A nanobody against the protein component of ribonuclease P

The starting design is a nanobody set against the ribonuclease P protein component from Mycoplasmatota, part of the enzyme that trims the 5′ ends of precursor tRNAs. Every structure here is computed, and each effect on binding is a judgment drawn from a predicted interface, not a measurement.

Target sequence: MKKRFRVKKSEQIEKIVHTRKMVKNPYFRLYKRENHDLPHFRFAVSVSKKYGKAHERNKVKRQIRAIVAAQTIRKSIDFLIVVSPQTKSLSFAAMQEALCSLLARHNIIEVS

Starting nanobody sequence: EVQLVESGGGLVQAGGSLRLSCVASGITIDDDIMAWYRQPPGNERDWVATILIDRTLYADSVKGRFTVSRDNAKNTLYLQMNSLEPEDTATYYCWDKDAKIWGQGTLVTVSS

Computed backbone of the complex, before any changes:
Amino acid sequence: MKKRFRVKKSEQIEKIVHTRKMVKNPYFRLYKRENHDLPHFRFAVSVSKKYGKAHERNKVKRQIRAIVAAQTIRKSIDFLIVVSPQTKSLSFAAMQEALCSLLARHNIIEVS
Amino acid sequence: EVQLVESGGGLVQAGGSLRLSCVASGITIDDDIMAWYRQPPGNERDWVATILIDRTLYADSVKGRFTVSRDNAKNTLYLQMNSLEPEDTATYYCWDKDAKIWGQGTLVTVSS
Repeated sequence: MKKRFRVKKSEQIEKIVHTRKMVKNPYFRLYKRENHDLPHFRFAVSVSKKYGKAHERNKVKRQIRAIVAAQTIRKSIDFLIVVSPQTKSLSFAAMQEALCSLLARHNIIEVS
Repeated sequence: EVQLVESGGGLVQAGGSLRLSCVASGITIDDDIMAWYRQPPGNERDWVATILIDRTLYADSVKGRFTVSRDNAKNTLYLQMNSLEPEDTATYYCWDKDAKIWGQGTLVTVSS
């Protein structure tokens, strides 16, 4: 995933989590804000230390970035994906289904 | 009943330190996105710090001086405030973004 699609600054992440509306399932929590000045989307991934060791947390971040990269994401949004420790039990296909379900529910992906 | 109760506020001289506590009851704050806000006298509520499950975020005005932390065993969020300045004078509020509840606030007064 290219760096221009990643939210890194603390203030920008705080703006995403300042929203009072979130969607969730047992595996993910998903926060979204509109960013009308942005010509594309951006996102961040947050993984609990309870998920596993550092290399395991980095692996799931890479998997989530791959899932997001495969989707048609609406422009001008910033979003945060919070990963529950329960997600460690999922296959990649199950992880993709659980995450894409939330992306659709929060109107982040385009249905085409 | 679900509550957040702040404590640890008081009067302190400039350059001093205080530690604020936010004790949760009726909910478990483990893995919740939580924040500290402050309301200076006669002003709007300003963001101070946020704790995610894998990182902490700080407003520029407090970065390097304030530290947010969480003790899951005590179900308590903390704000360590060092090198206090008169501009830090405010009522400090604890916020659980996932449970959508505010604490009642604790007053911090920093004298010059």

Residues are numbered sequentially along each chain, not by an antibody convention. The nanobody lies across a helix and a neighbouring sheet of the target. Its framework residues Y37 and W47, with T50 of CDR2, hydrogen-bond to the target's E14 on the helix, and Y37 also reaches the target's H18. Further along CDR2, I53, D54 and R55 meet the target's stretch from V45 to S48, while L57 rests against the target's S10 and I13.

In CDR1, D30 and D31 form salt bridges with the target's K50, and I33 touches the target's V17 and Y31. In CDR3, K97 leans on the target's V17, D98 pairs with the target's R29, and K100 hydrogen-bonds to the backbone of the target's R20. Each variant is built on the running best and compared with it, beginning with this design.

The first variant, I53V in CDR2, ranks far better. The binder's valine touches the same target residues as the isoleucine did, S46, V47, S48 and V82, with one carbon fewer. Nearby, the binder's D31 gives up its salt bridge with the target's K50 and gains a hydrogen bond to the target's S48. A plausible reading is that the smaller branched side chain fits this patch more comfortably and lets CDR1 settle differently. I53V is carried forward.

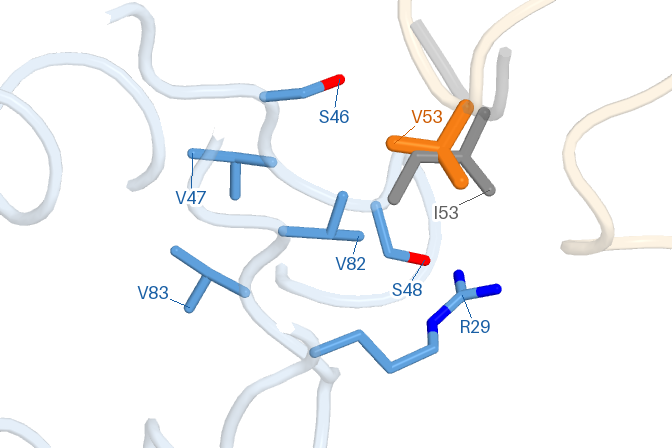
I53V beside the target's S46, V47, S48 and V82, with the old side chain gray, the new one orange and target residues blue. Each close-up shows one of several predicted models, with close polar atoms joined by dashes; the text follows the consensus of the predictions, so the two can differ.

With K100G in CDR3, the ranking stays about level. In the running best, the binder's K100 only grazes the target's R20, and glycine makes no lasting contact at all. The binder's W95 picks up a contact with the target's V17, without a clear overall benefit. The lysine seems to contribute little here, and the running best is unchanged.

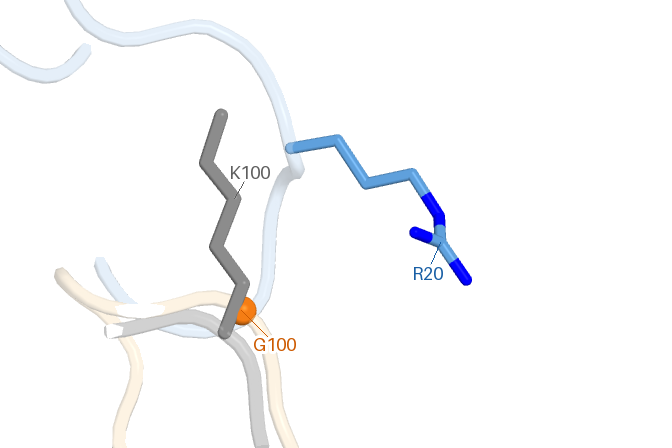
K100G near the target's R20.

K97A, also in CDR3, improves the modelled interface. The lysine had been hydrogen-bonding to the backbone of the target's V17 and T19 and lying against its V17 and Y31, whereas alanine only brushes those last two. Other binder residues gain: W95 now meets the target's V17 and R20, and Y37 lies against its E14, although R55 loses its hydrogen bond to the backbone of the target's V45. Removing a long, charged side chain may let its aromatic neighbours seat better on the helix, so a residue with many contacts is not necessarily an asset. The running best becomes I53V+K97A.

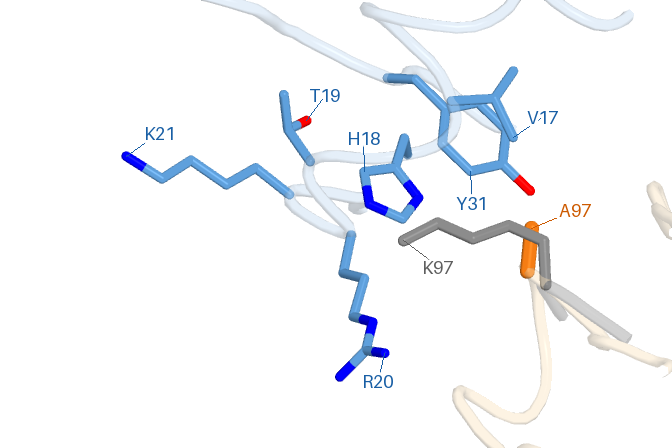
K97A near the target's V17, T19, R20 and Y31.

D32N in CDR1 leaves the ranking much as it was. Aspartate and asparagine both sit at the margin of the target's R29. Losing a negative charge beside an arginine could be costly, but this aspartate forms no salt bridge, which probably explains the indifference. The edit is not kept.

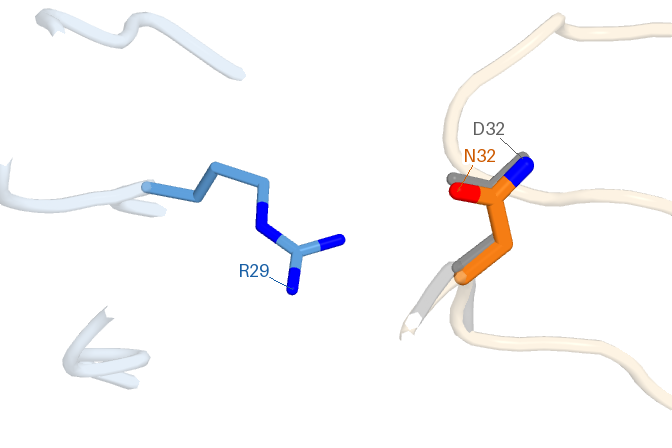
D32N near the target's R29.

The modelled interface deteriorates with V53G in CDR2. Valine rested against the target's S46, V47, S48 and V82, while glycine only skims its V47, S48 and K49. The loop appears to rearrange: the binder's L52 gains contacts with the target's S46 and L80, and the binder's D54 gains a backbone-to-backbone hydrogen bond with the target's V47 but loses its hold on S46. The binder's Y37 also stops lying against the target's E14. Position 53 seems to need enough side chain to fill the patch and steady the loop, so valine stays.

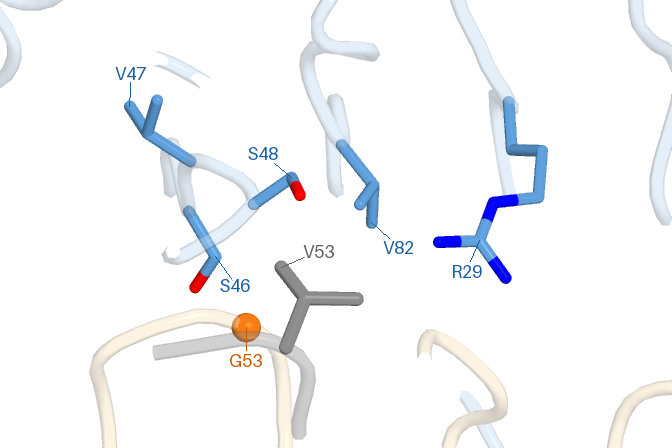
V53G beside the target's S46, V47, S48 and V82.

Next comes L57Y in CDR2, which ranks worse. Tyrosine touches the target's S10 and I13, just as leucine did. The binder's L52 gains a contact with the target's I13, while the binder's W47 loses one with the target's E11. The larger, flatter ring may suit this part of the helix less well than a compact aliphatic side chain. Leucine is retained.

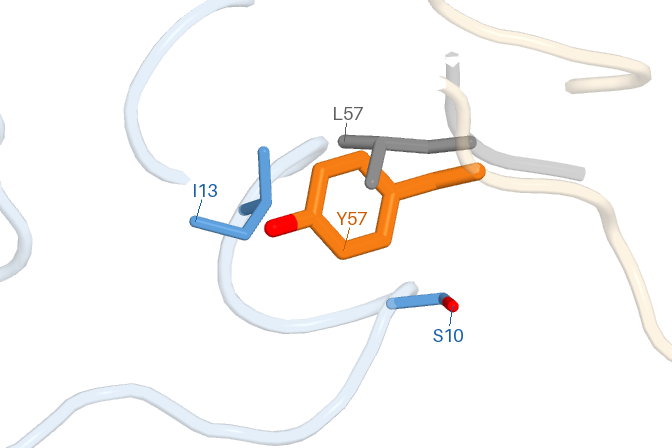
L57Y against the target's S10 and I13.

K100I makes little difference to the modelled interface. Isoleucine sits against the target's R20, which the lysine only grazed, and the binder's L52 gains a contact with the target's I13. Extra nonpolar contact at this edge of the site apparently counts for little, and the edit is dropped.

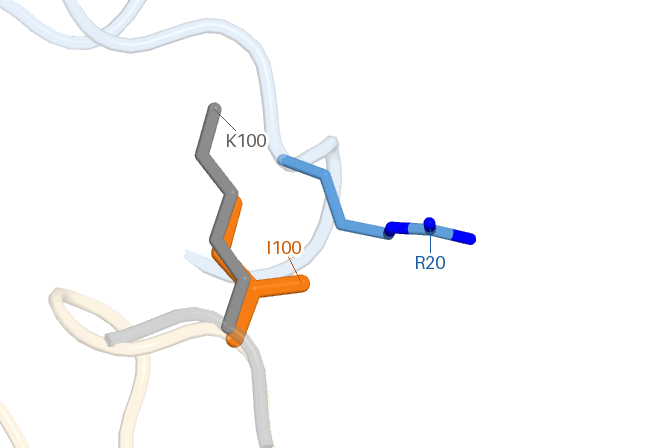
K100I beside the target's R20.

K100G, now made on the I53V+K97A background, ranks better. Glycine, like lysine, hardly reaches the target's R20, but the binder's A97 gains a backbone hydrogen bond to that residue. Glycine allows backbone shapes that other residues resist, and may help CDR3 draw closer once the long side chain at 97 is gone. The same edit was neutral alongside K97, so its value appears to depend on its neighbours. The running best is now I53V+K97A+K100G.

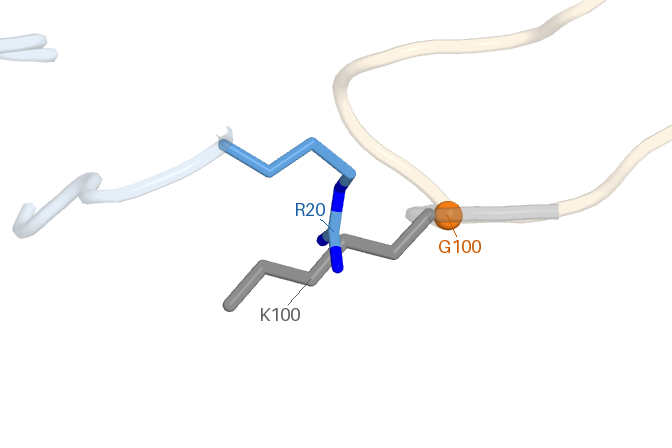
K100G near the target's R20.

For D32E, the ranking is essentially unchanged. Glutamate keeps the negative charge and reaches farther, yet it too stays at the fringe of the target's R29. The binder's D98 loses some close contact with that arginine, at no evident cost. As with asparagine, position 32 seems to have little say in the interface, and aspartate remains.

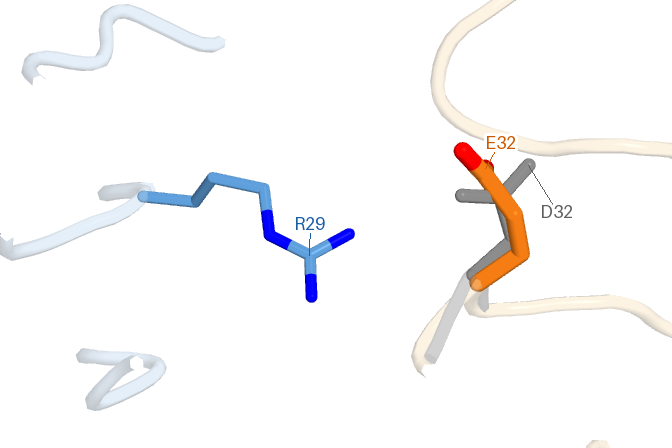
D32E near the target's R29.

Y58N in CDR2 ranks about the same as the running best. Tyrosine and asparagine each make only glancing contact with the target's S10. That so different a side chain changes so little suggests position 58 lies largely outside the interface, although it adjoins L57. The edit is not carried forward.

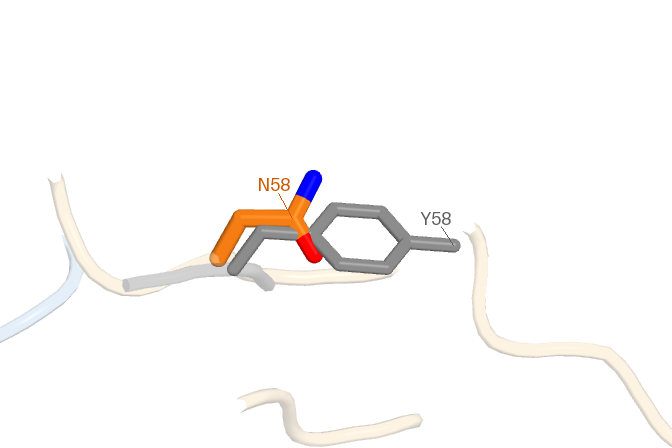
Y58N, with no target residue close enough to be drawn.

D54N, in the same loop, makes the modelled interface deteriorate. The binder's aspartate lies against the target's S46, hydrogen-bonds to it, and also bonds to the backbone of the target's V47. Asparagine keeps the S46 contacts but loses the bond to V47. The two side chains are nearly the same size, so the likely cause is chemical: a carboxylate is a better acceptor for a backbone NH, and its charge suits a region with the target's K49 and K61 nearby. Aspartate stays.

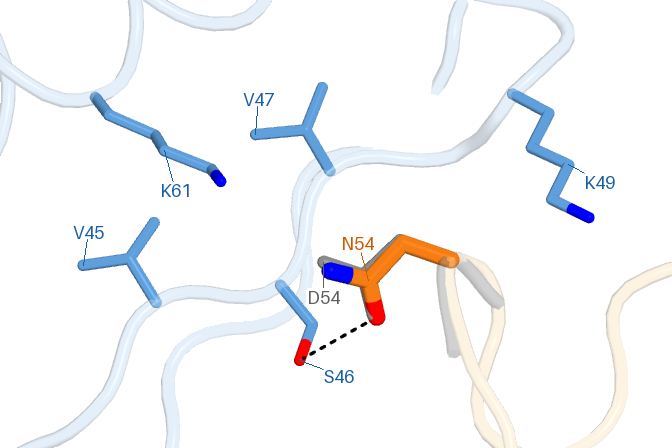
D54N near the target's S46, V47, K49 and K61.

V53I, which restores the starting residue, ranks worse. Isoleucine again touches the target's S46, V47, S48 and V82, but the binder's D31 loses its hydrogen bond to the target's S48. This mirrors the first variant on a new background and supports the idea that the extra carbon hinders the fit of CDR1. Valine is kept, having outranked both a larger and a smaller residue.

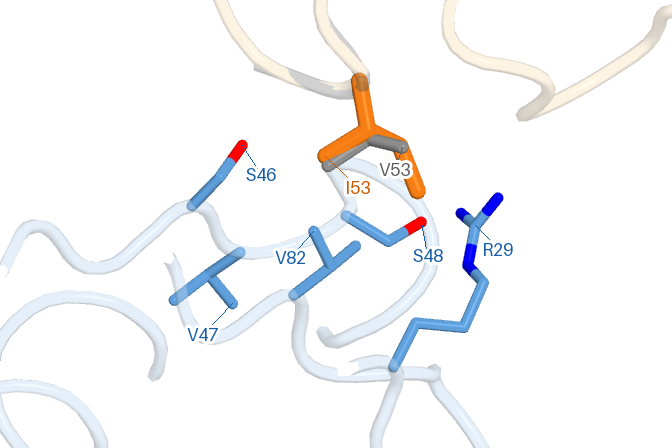
V53I beside the target's S46, V47, S48 and V82.

With L57E, the modelled interface deteriorates. Glutamate keeps leucine's contacts with the target's S10 and I13 and adds a hydrogen bond to S10, while the binder's D98 loses some contact with the target's R29. The new bond probably fails to repay the cost of putting a charged group against the nonpolar I13. The edit is discarded.

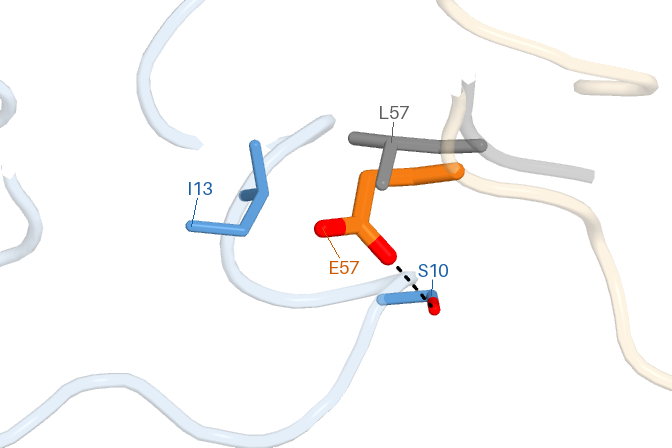
L57E against the target's S10 and I13.

L57Q ranks far worse. Glutamine still touches the target's S10 and I13, and the contacts alone do not explain so large a drop. Tyrosine, glutamate and glutamine all bring a polar group to this position and all fall below leucine, which suggests that the spot favors a purely nonpolar side chain. The running best keeps L57.

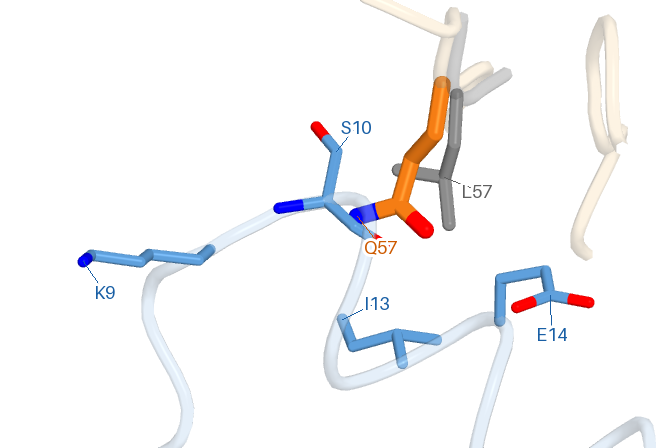
L57Q near the target's K9, S10, I13 and E14.

The modelled interface deteriorates sharply with D54L. The prediction cannot place this variant on the target with any confidence, so there are no new contacts to interpret. Leucine resembles aspartate in shape, but its side chain cannot form the hydrogen bonds that aspartate makes to the target's S46 and V47, and losing them is a likely cause. The edit is set aside.

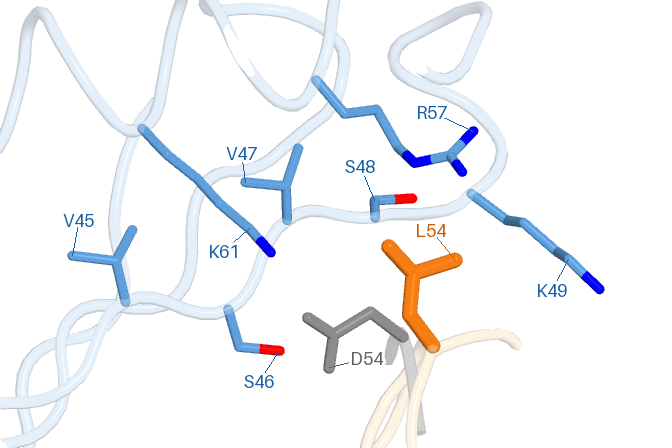
D54L with the target's S46, V47, K49 and K61.

D54I ranks far worse. Isoleucine abandons the target's S46 and V47 and lies against its K49 and R57 instead, while the binder's V53 loses contact with the target's S46 and V82. The aspartate therefore seems to anchor its neighbour as well as itself. Its replacements fit one pattern, in which keeping part of the hydrogen bonding costs less than losing all of it. D54 is retained.

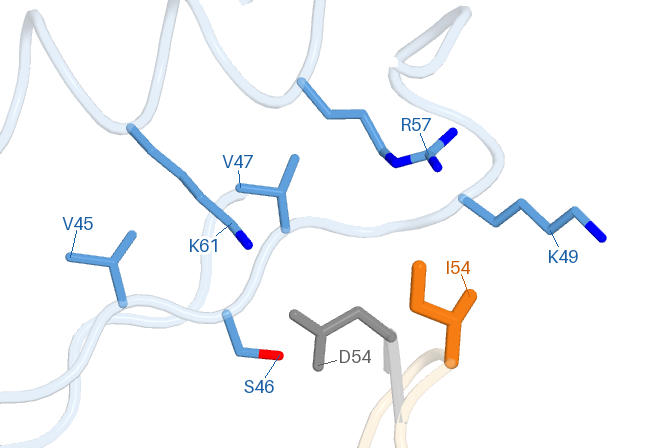
D54I near the target's S46, V47, K49 and R57.

The best design overall is I53V+K97A+K100G. It ranks far better than the start, and its interface is predicted with confidence, though whether it really binds is unknown.

Final nanobody sequence: EVQLVESGGGLVQAGGSLRLSCVASGITIDDDIMAWYRQPPGNERDWVATILVDRTLYADSVKGRFTVSRDNAKNTLYLQMNSLEPEDTATYYCWDADAGIWGQGTLVTVSS

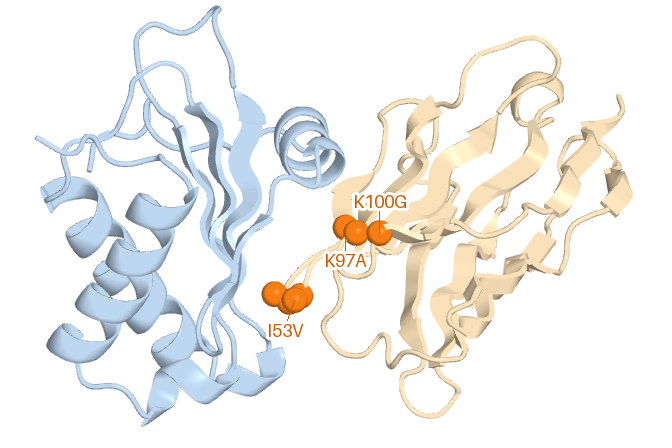
The whole final complex, with the target pale blue, the binder pale orange and the side chains that differ from the start shown as orange spheres.

Against this target, the predictions favor a closely fitted CDR2. Binder position 53 does best with valine against the target's S46 to S48 and V82, where isoleucine appears too large and glycine too small. Position 54 wants aspartate, hydrogen-bonding to the target's S46 and the backbone of V47, and nonpolar replacements are especially costly. Position 57 wants leucine against the target's S10 and I13, so polar, charged or bulky aromatic replacements are best avoided.

In CDR3, the predictions favor small residues: alanine at 97 and, alongside it, glycine at 100, with the binder's W95 lying against the target's V17, H18 and R20. Binder positions 32 and 58 tolerate the edits tried but gain nothing from them. The rest of the modelled interface was never varied, so its preferences are untested. It includes the binder's Y37 and W47 on the helix around the target's E14, I33 against the target's V17 and Y31, and the acidic D30, D31 and D98 meeting the target's K50, S48 and R29, respectively.